Researcher: The target is large ribosomal subunit protein bL21 from unclassified Candidatus Saccharibacteria, possibly a single domain of it: MADKTTKKAVIATGGKQYLVSEGETLLVELLTPAKDASFEALMVIDGDNVTVGAPIVEGVKVTADITEQVVKADKITAIRYKAKKRVHKTKGHRQRHTQIKITKIS

The starting nanobody, numbered sequentially, is: QVQLQESGGGLVQAGGSLRLSCVASGRTISDYAMVWFRQAPGKERKFVAAILGDSTVYAESVKGRFTISRDNAKNTVHLQMNSLKPEDTAVYYCHSLIGYPYGNYWGKGTQVTVSS

Co-folded model of the target and the binder:
């Protein structure tokens, strides 16, 4: 059997779950400042082979680089006018995320 | 307490279609992975499909024939099964890791029988 794998894992952080692959960039709930992060896997999907955690899959870690520590989520206010950055936002939001890039599912 | 209940199974001829549903109660499923497994008589339980958010994953044996989807308003996950084969005969189980702390939740299963 060939080893071409699209291994994926389900991780949980900040009360949410994410289905991730190596090399994927995603936004997660704000993390403590660091260069990188490590997560337990709730499930590992490796082709047709699926390991379900009880609730954690023992011996599997999902590692990631933190590529942007703080990314703000904005509500879209639709004043599409442009020439310069001219935006009339009705409010700032406090919803903050961390951008990560998955480096390894092992 | 989370409960998962499957429905939609039955007897169908090869080439036919069925649509399975898994209704969750006790927790909203929108932020959790939902998975279908199946178990043929005398065999171990095998992965069929998973959905989380807009992402889906399928076993090779069902790609192109089965579609997993969810309806968050009804707290339900569906499995549309087309071009059914006798090899698809199994009890189909819905599974998720929902709640805090995360628990392993399984439905009781729904029988799908595909006659040749």
């Amino acid at each position: 059997m060939a080893d071409k794998t699209t291994k994926k894992a389900v991780i949980a952080t900040g009360g949410k779950q994410y289905l991730v692959s190596e090399g994927e960039t995603l936004l997660v709930e704000l993390l403590t400042p660091a260069k990188d992060a490590s997560f337990e896997a709730l499930m590992v999907i490796d082709g047709d082979n699926v390991t379900v955690g009880a609730p954690i899959v023992e011996g599997v870690k999902v590692t990631a680089d933190i590529t942007e520590q703080v990314v703000k989520a904005d509500k879209i206010t639709a004043i599409r006018y442009k020439a310069k950055k001219r935006v009339h936002k009705t409010k700032g939001h406090r919803q903050r995320h961390t951008q990560i890039k998955i480096t390894k599912i092992s | 307490q989370v409960q998962l209940q499957e429905s939609g199974g039955g007897l169908v001829q090869a080439g036919g279609s069925l649509r399975l549903s898994c209704v969750a109660s006790g927790r909203t499923i929108s932020d959790y992975a939902m998975v279908w497994f199946r178990q043929a008589p005398g065999k171990e339980r095998k992965f069929v499909a998973a959905i989380l958010g807009d992402s889906t994953v399928y076993a090779e044996s069902v790609k192109g024939r089965f579609t997993i989807s969810r309806d968050n308003a009804k707290n339900t996950v569906h499995l549309q099964m087309n071009s059914l084969k006798p090899e698809d005969t199994a009890v189909y189980y819905c599974h998720s890791l929902i709640g805090y702390p995360y628990g392993n939740y399984w439905g009781k299963g729904t029988q799908v029988t595909v006659s040749s």

Modeller: All the structures and outcomes here are predicted by computation, and none is measured.

Researcher: What does Y32E/Y102F/N104L do?

Modeller: It is predicted to be neutral. In CDR1, E32 only grazes target Q17, where tyrosine packed. In CDR3, F102 loses contact with target A12 and L42, while L104 trades a hydrogen bond to the target's G53 backbone for packing on A54 and P55. The pose shifts, bringing binder L97 onto target V10 and binder Y100 onto P55, so gains may offset losses.

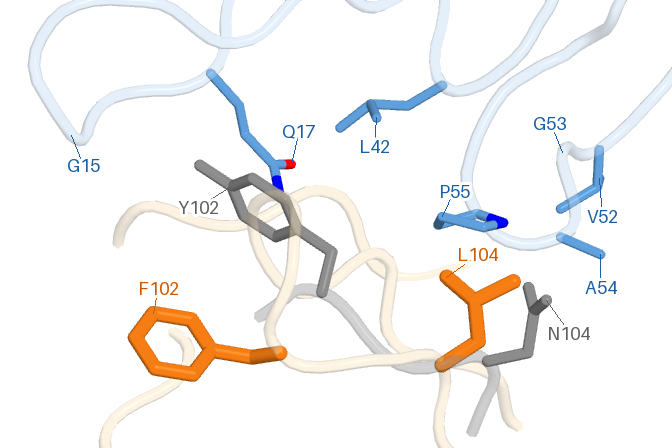
N104L and Y102F near target L42, G53, A54 and P55, with old side chains gray, new ones orange and target residues blue. Throughout, dashed lines are the polar contacts of just the one model drawn; the text counts only contacts that most of the models share.

Researcher: And Y32E/Y102H/N104Y?

Modeller: The prediction is again neutral, so the starting sequence remains the working design. This time E32 packs on target Q17. H102 finds no stable partner, and Y104 lies against target A54 and P55 in a shifted pose. That loop appears to accept aromatic as well as aliphatic packing.

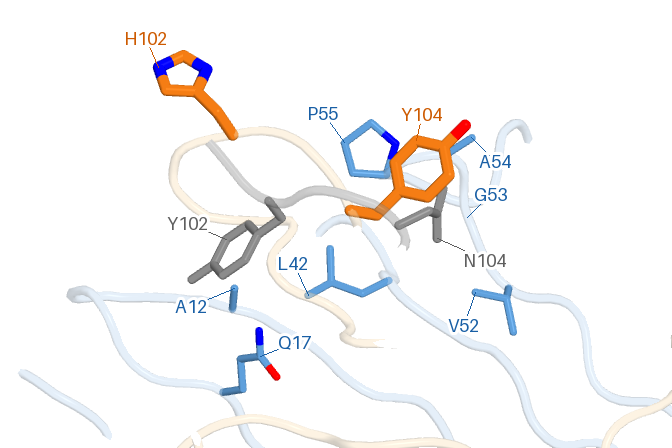
Y102H and N104Y with target A12, L42, G53, A54 and P55.

Researcher: How does D31T/V35Y/L52S fare?

Modeller: It is predicted to be deleterious. In CDR1, T31 gains packing on target K16 and a backbone hydrogen bond with Q17, and Y35 reaches target V10 as well as M43. In CDR2, S52 gives up leucine's packing on target Q17 and Y18, keeps L19 and bonds to the Q17 backbone. The contacts do not explain the setback, and no single substitution can be blamed.

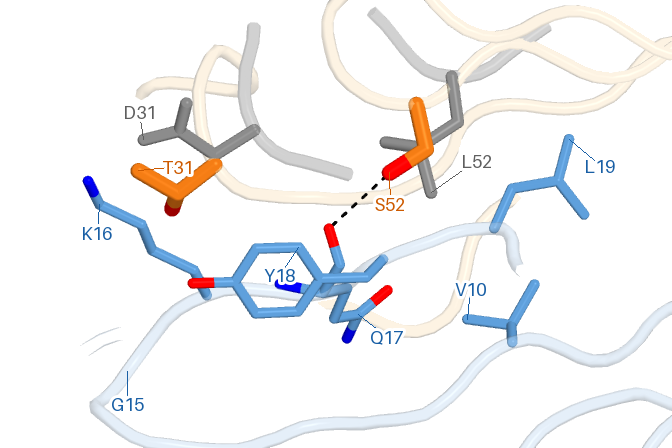
L52S and D31T beside target K16, Q17, Y18 and L19.

Researcher: What about Y32F/S55L?

Modeller: This pair comes out neutral in the predictions. F32 packs on target Q17 as tyrosine does, suggesting that the hydroxyl is dispensable. In CDR2, L55 settles on target L19, which serine only brushes, but binder Y102 loses target A12 and L42.

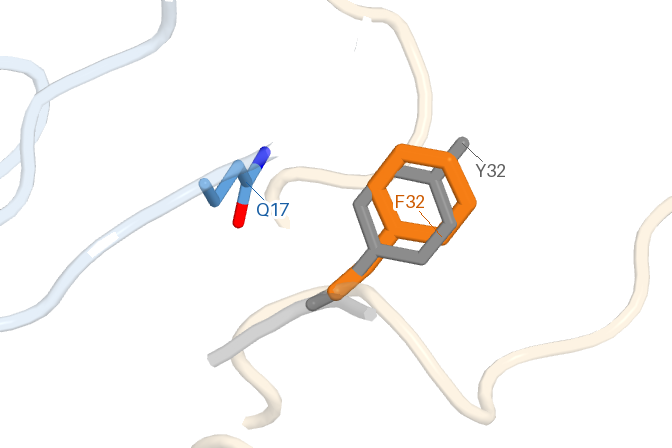
Y32F next to target Q17.

Researcher: Suppose the variant is Y32F/L97V?

Modeller: The predicted effect is neutral. F32 again rests on target Q17. In CDR3, the shorter V97 no longer reaches target L42 but keeps its hydrogen bond to Q17, which uses the binder's backbone and so needs no particular side chain.

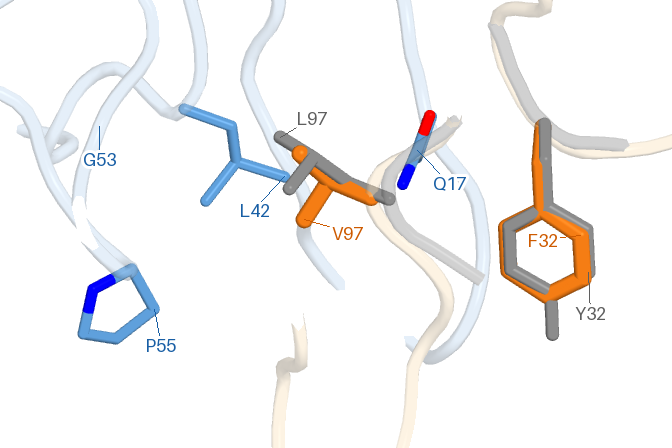
L97V and Y32F with target Q17 and L42.

Researcher: What happens with Y32R/N104I?

Modeller: It is predicted to make no real difference. R32 keeps the packing on target Q17 and adds a hydrogen bond to the G15 backbone. I104 exchanges the bond to target G53 for packing on A54 and P55, and binder Y102 loses target A12. Position 32 seems tolerant of very different chemistry.

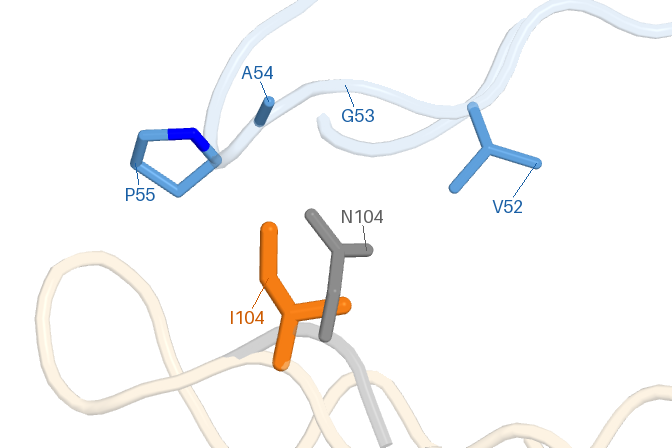
N104I near target G53, A54 and P55.

Researcher: And L52S/V57Y, both in CDR2?

Modeller: Together they are predicted to be neutral. S52 bonds to the target's Q17 backbone and packs on Y18 and L19. The larger Y57 keeps target K8, reaches I45 and bonds to the T6 backbone, while binder D31 engages target K16 and Q17. Serine at 52 is therefore tolerable, at least alongside this tyrosine.

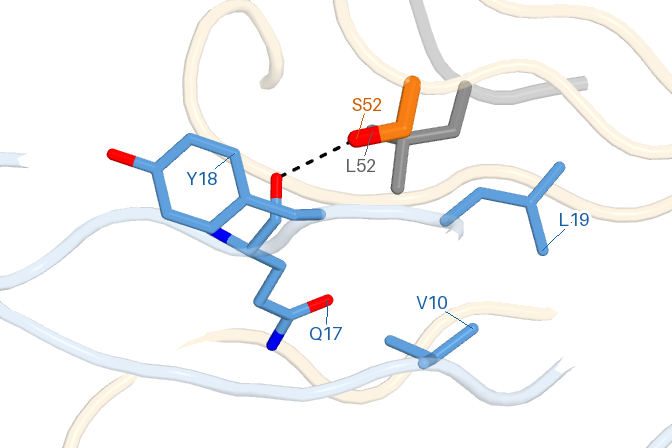
L52S against target Q17, Y18 and L19.

Researcher: What does S55G do alone?

Modeller: The substitution is neutral in the predictions. Glycine, like serine, makes only glancing contact with target L19, so this side chain probably contributes little.

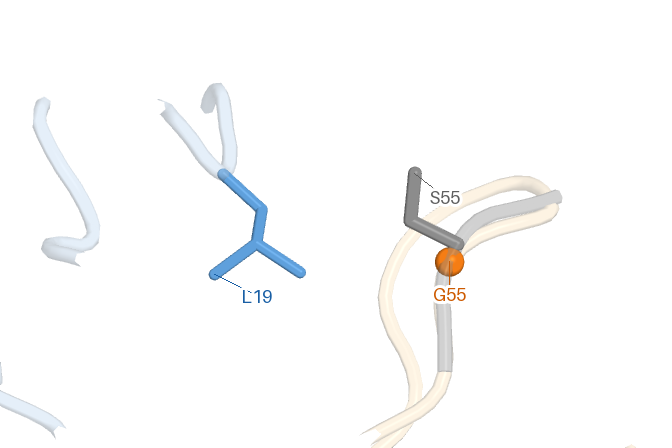
S55G beside target L19.

Researcher: How about D31S/A33S/S55T?

Modeller: That is also predicted to be neutral, leaving the working design unchanged. S31 is as peripheral to target Q17 as aspartate is. In CDR1, the more polar S33 keeps its backbone bond to Q17 but loses alanine's packing on target V10. T55, with an extra methyl group, packs on target L19.

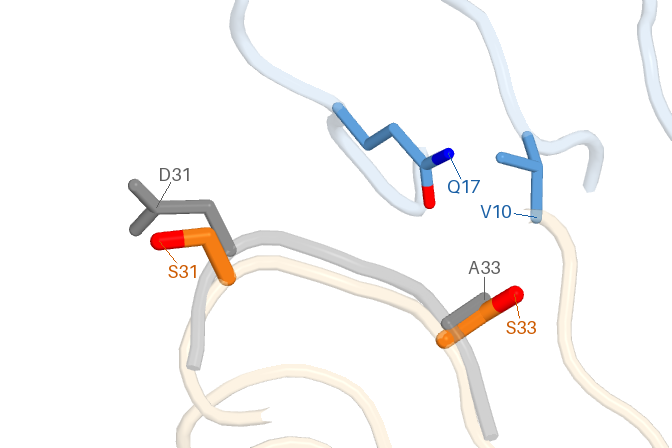
A33S and D31S near target V10 and Q17.

Researcher: And N104S by itself?

Modeller: It is predicted to be beneficial, and becomes the working design. Serine loses the hydrogen bond to target G53 and has no lasting contact of its own. Nearby, binder Y100 takes over target A12 and L42 from Y102 and also packs on P55. The gain may be indirect, with a smaller residue letting CDR3 settle differently.

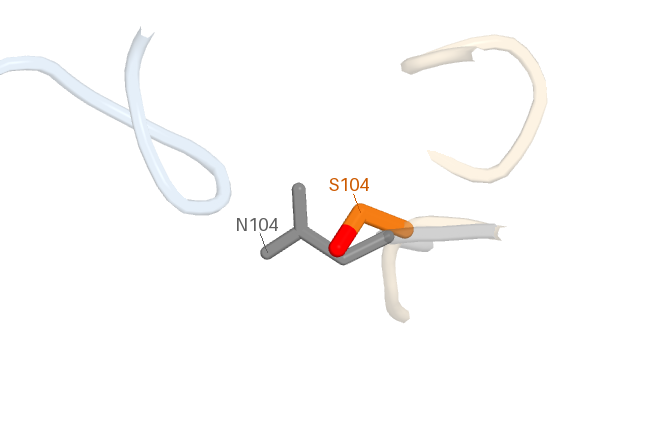
N104S, with the old binder overlaid on the new pose and no target residue near enough to draw.

Researcher: What does L52V/H95Y/L97E do on that background?

Modeller: The predictions find it beneficial, so all three substitutions carry forward. Binder V52 keeps target Q17, Y18 and L19 but gives up V10, which leucine reaches in the N104S design. At the base of CDR3, histidine 95 only skims target V52 and G53, whereas Y95 packs on target M43 and V52, plausibly because its larger ring suits these hydrophobic strand residues. E97 keeps target L42, loses P55 and makes a backbone bond to Q17.

Elsewhere, binder D31, F37 and S55 gain packing on target K16, V50 and L19, respectively, and framework E60 is no longer close to the like charge of target D48. The credit belongs to the set.

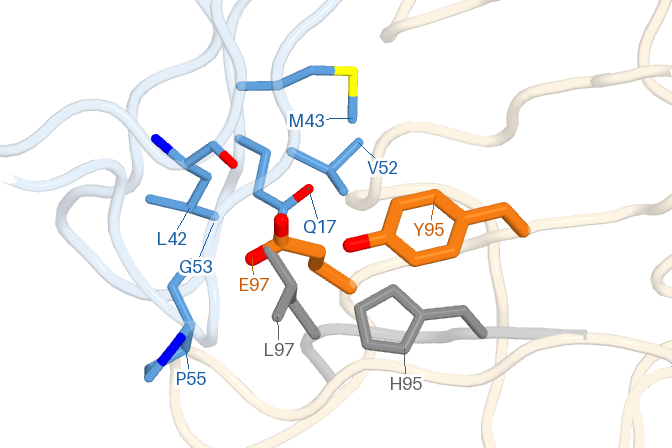
L97E and H95Y with target Q17, L42, M43, V52 and P55.

Researcher: What about D31S/Y32N?

Modeller: This pair is predicted to be beneficial and joins the working design. The local contacts stay the same: S31 packs on target K16 and bonds backbone to backbone with Q17, and N32 packs on Q17. Further away, binder Y102 regains target A12 and S104 bonds to the G53 backbone, while binder V57 leaves target L19. Smaller CDR1 side chains may ease the overall fit, though the contacts give no clear cause.

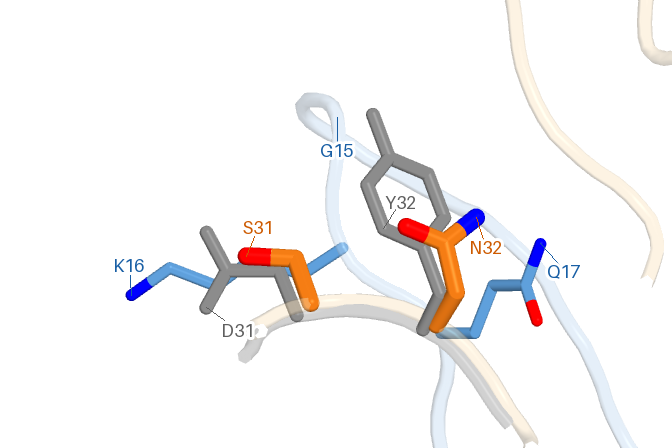
D31S and Y32N alongside target G15, K16 and Q17.

Researcher: How does Y95D/S104K turn out?

Modeller: It is predicted to be strongly deleterious. D95 loses tyrosine's packing on target M43 and V52, and K104 loses the bond to G53. The pose shifts, and despite some new contacts, binder N32, A33 and F37 lose their packing on target Q17, V10 and V50. A short, charged side chain is probably a poor match for the hydrophobic patch, but the lysine could contribute too.

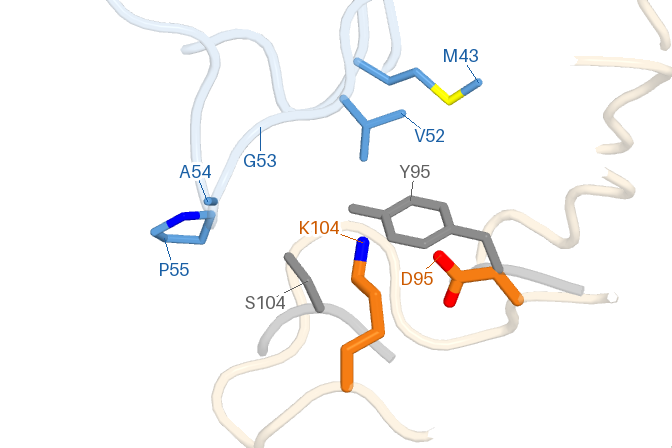
Y95D and S104K near target M43, V52 and G53.

Researcher: And V57A?

Modeller: The predicted effect is deleterious. In the working design, this CDR2 valine packs on target K8 and I45, whereas alanine reaches only K8. CDR3 also loses contacts with target A12, G53 and P55. Since tyrosine is tolerated here in an earlier variant and also reaches I45, the position appears to need more bulk than a methyl group.

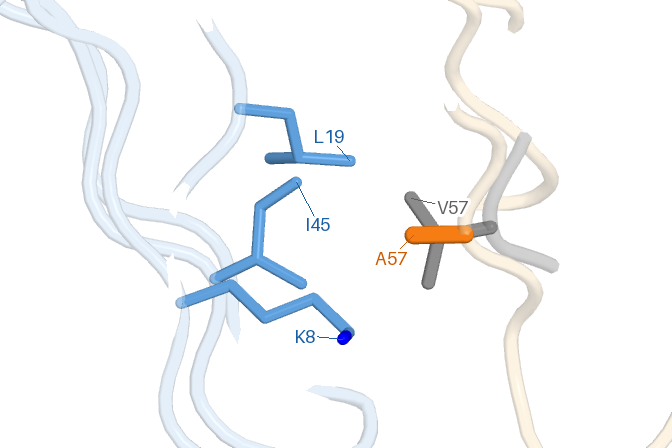
V57A with target K8, L19 and I45.

Researcher: What does S31T/A33P/Y95H do?

Modeller: The predictions make it strongly deleterious. T31 loses target K16 and the backbone bond with Q17. P33 packs on Q17 but loses target V10 and its own backbone bond, as might be expected of a residue with no amide hydrogen. H95 keeps target V52 but not M43, and binder E97 also loses its bond to Q17. The collapse of this backbone bonding is a likely cause, though the substitutions cannot be separated.

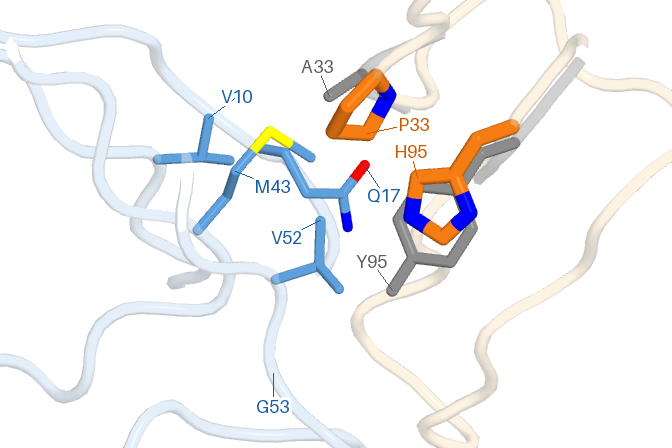
A33P and Y95H with target V10, Q17, M43 and V52.

Researcher: And A33L/V52W/S104R?

Modeller: It is predicted to be strongly deleterious. No reliable pose emerges, so the new contacts are unknown. In the working design, binder A33 sits against target V10 and Q17, binder V52 against Q17 through L19, and S104 by G53. All three replacements are larger, so crowding is plausible but unproven.

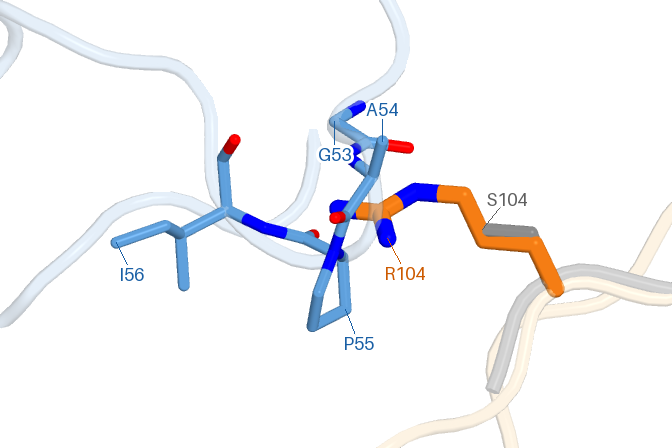
S104R near target G53, A54, P55 and I56, with the variant overlaid on the earlier design's pose.

Researcher: Which design is best overall?

Modeller: The one carrying D31S/Y32N/L52V/H95Y/L97E/N104S, which is predicted to be far better than the start and has a confidently modelled interface: QVQLQESGGGLVQAGGSLRLSCVASGRTISSNAMVWFRQAPGKERKFVAAIVGDSTVYAESVKGRFTISRDNAKNTVHLQMNSLKPEDTAVYYCYSEIGYPYGSYWGKGTQVTVSS

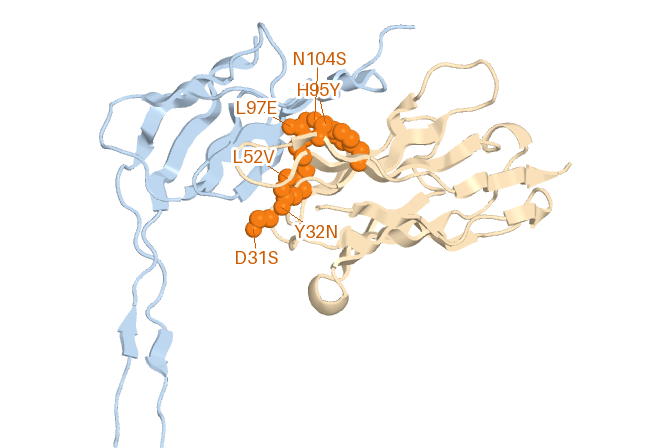
The final complex, with the target pale blue, the binder pale orange and side chains that differ from the start as orange spheres.

Researcher: What does this target want from a binder?

Modeller: The predictions favor backbone hydrogen bonds to target Q17 from binder positions 31, 33 and 97, with small residues at 31 and 33. They also favor covering the target's hydrophobic strands: binder V35 on M43, framework F37 and F47 across I45, V50 and V52, and a tyrosine at 95 on M43 and V52, although that tyrosine's contribution is never isolated.

In CDR2, they favor a modest side chain at 52 against target Q17 through L19, and enough bulk at 57 to reach target I45. In CDR3, glutamate fits at 97, packing on target L42 and P55, and serine at 104 is the only substitution predicted to help on its own. Positions 32 and 55 appear permissive.

The clearest thing to avoid is alanine at 57. Proline or leucine at 33, tryptophan at 52, aspartate or a return to histidine at 95, and long positive side chains at 104 are also suspect, though each appears only within a combination predicted to be strongly deleterious.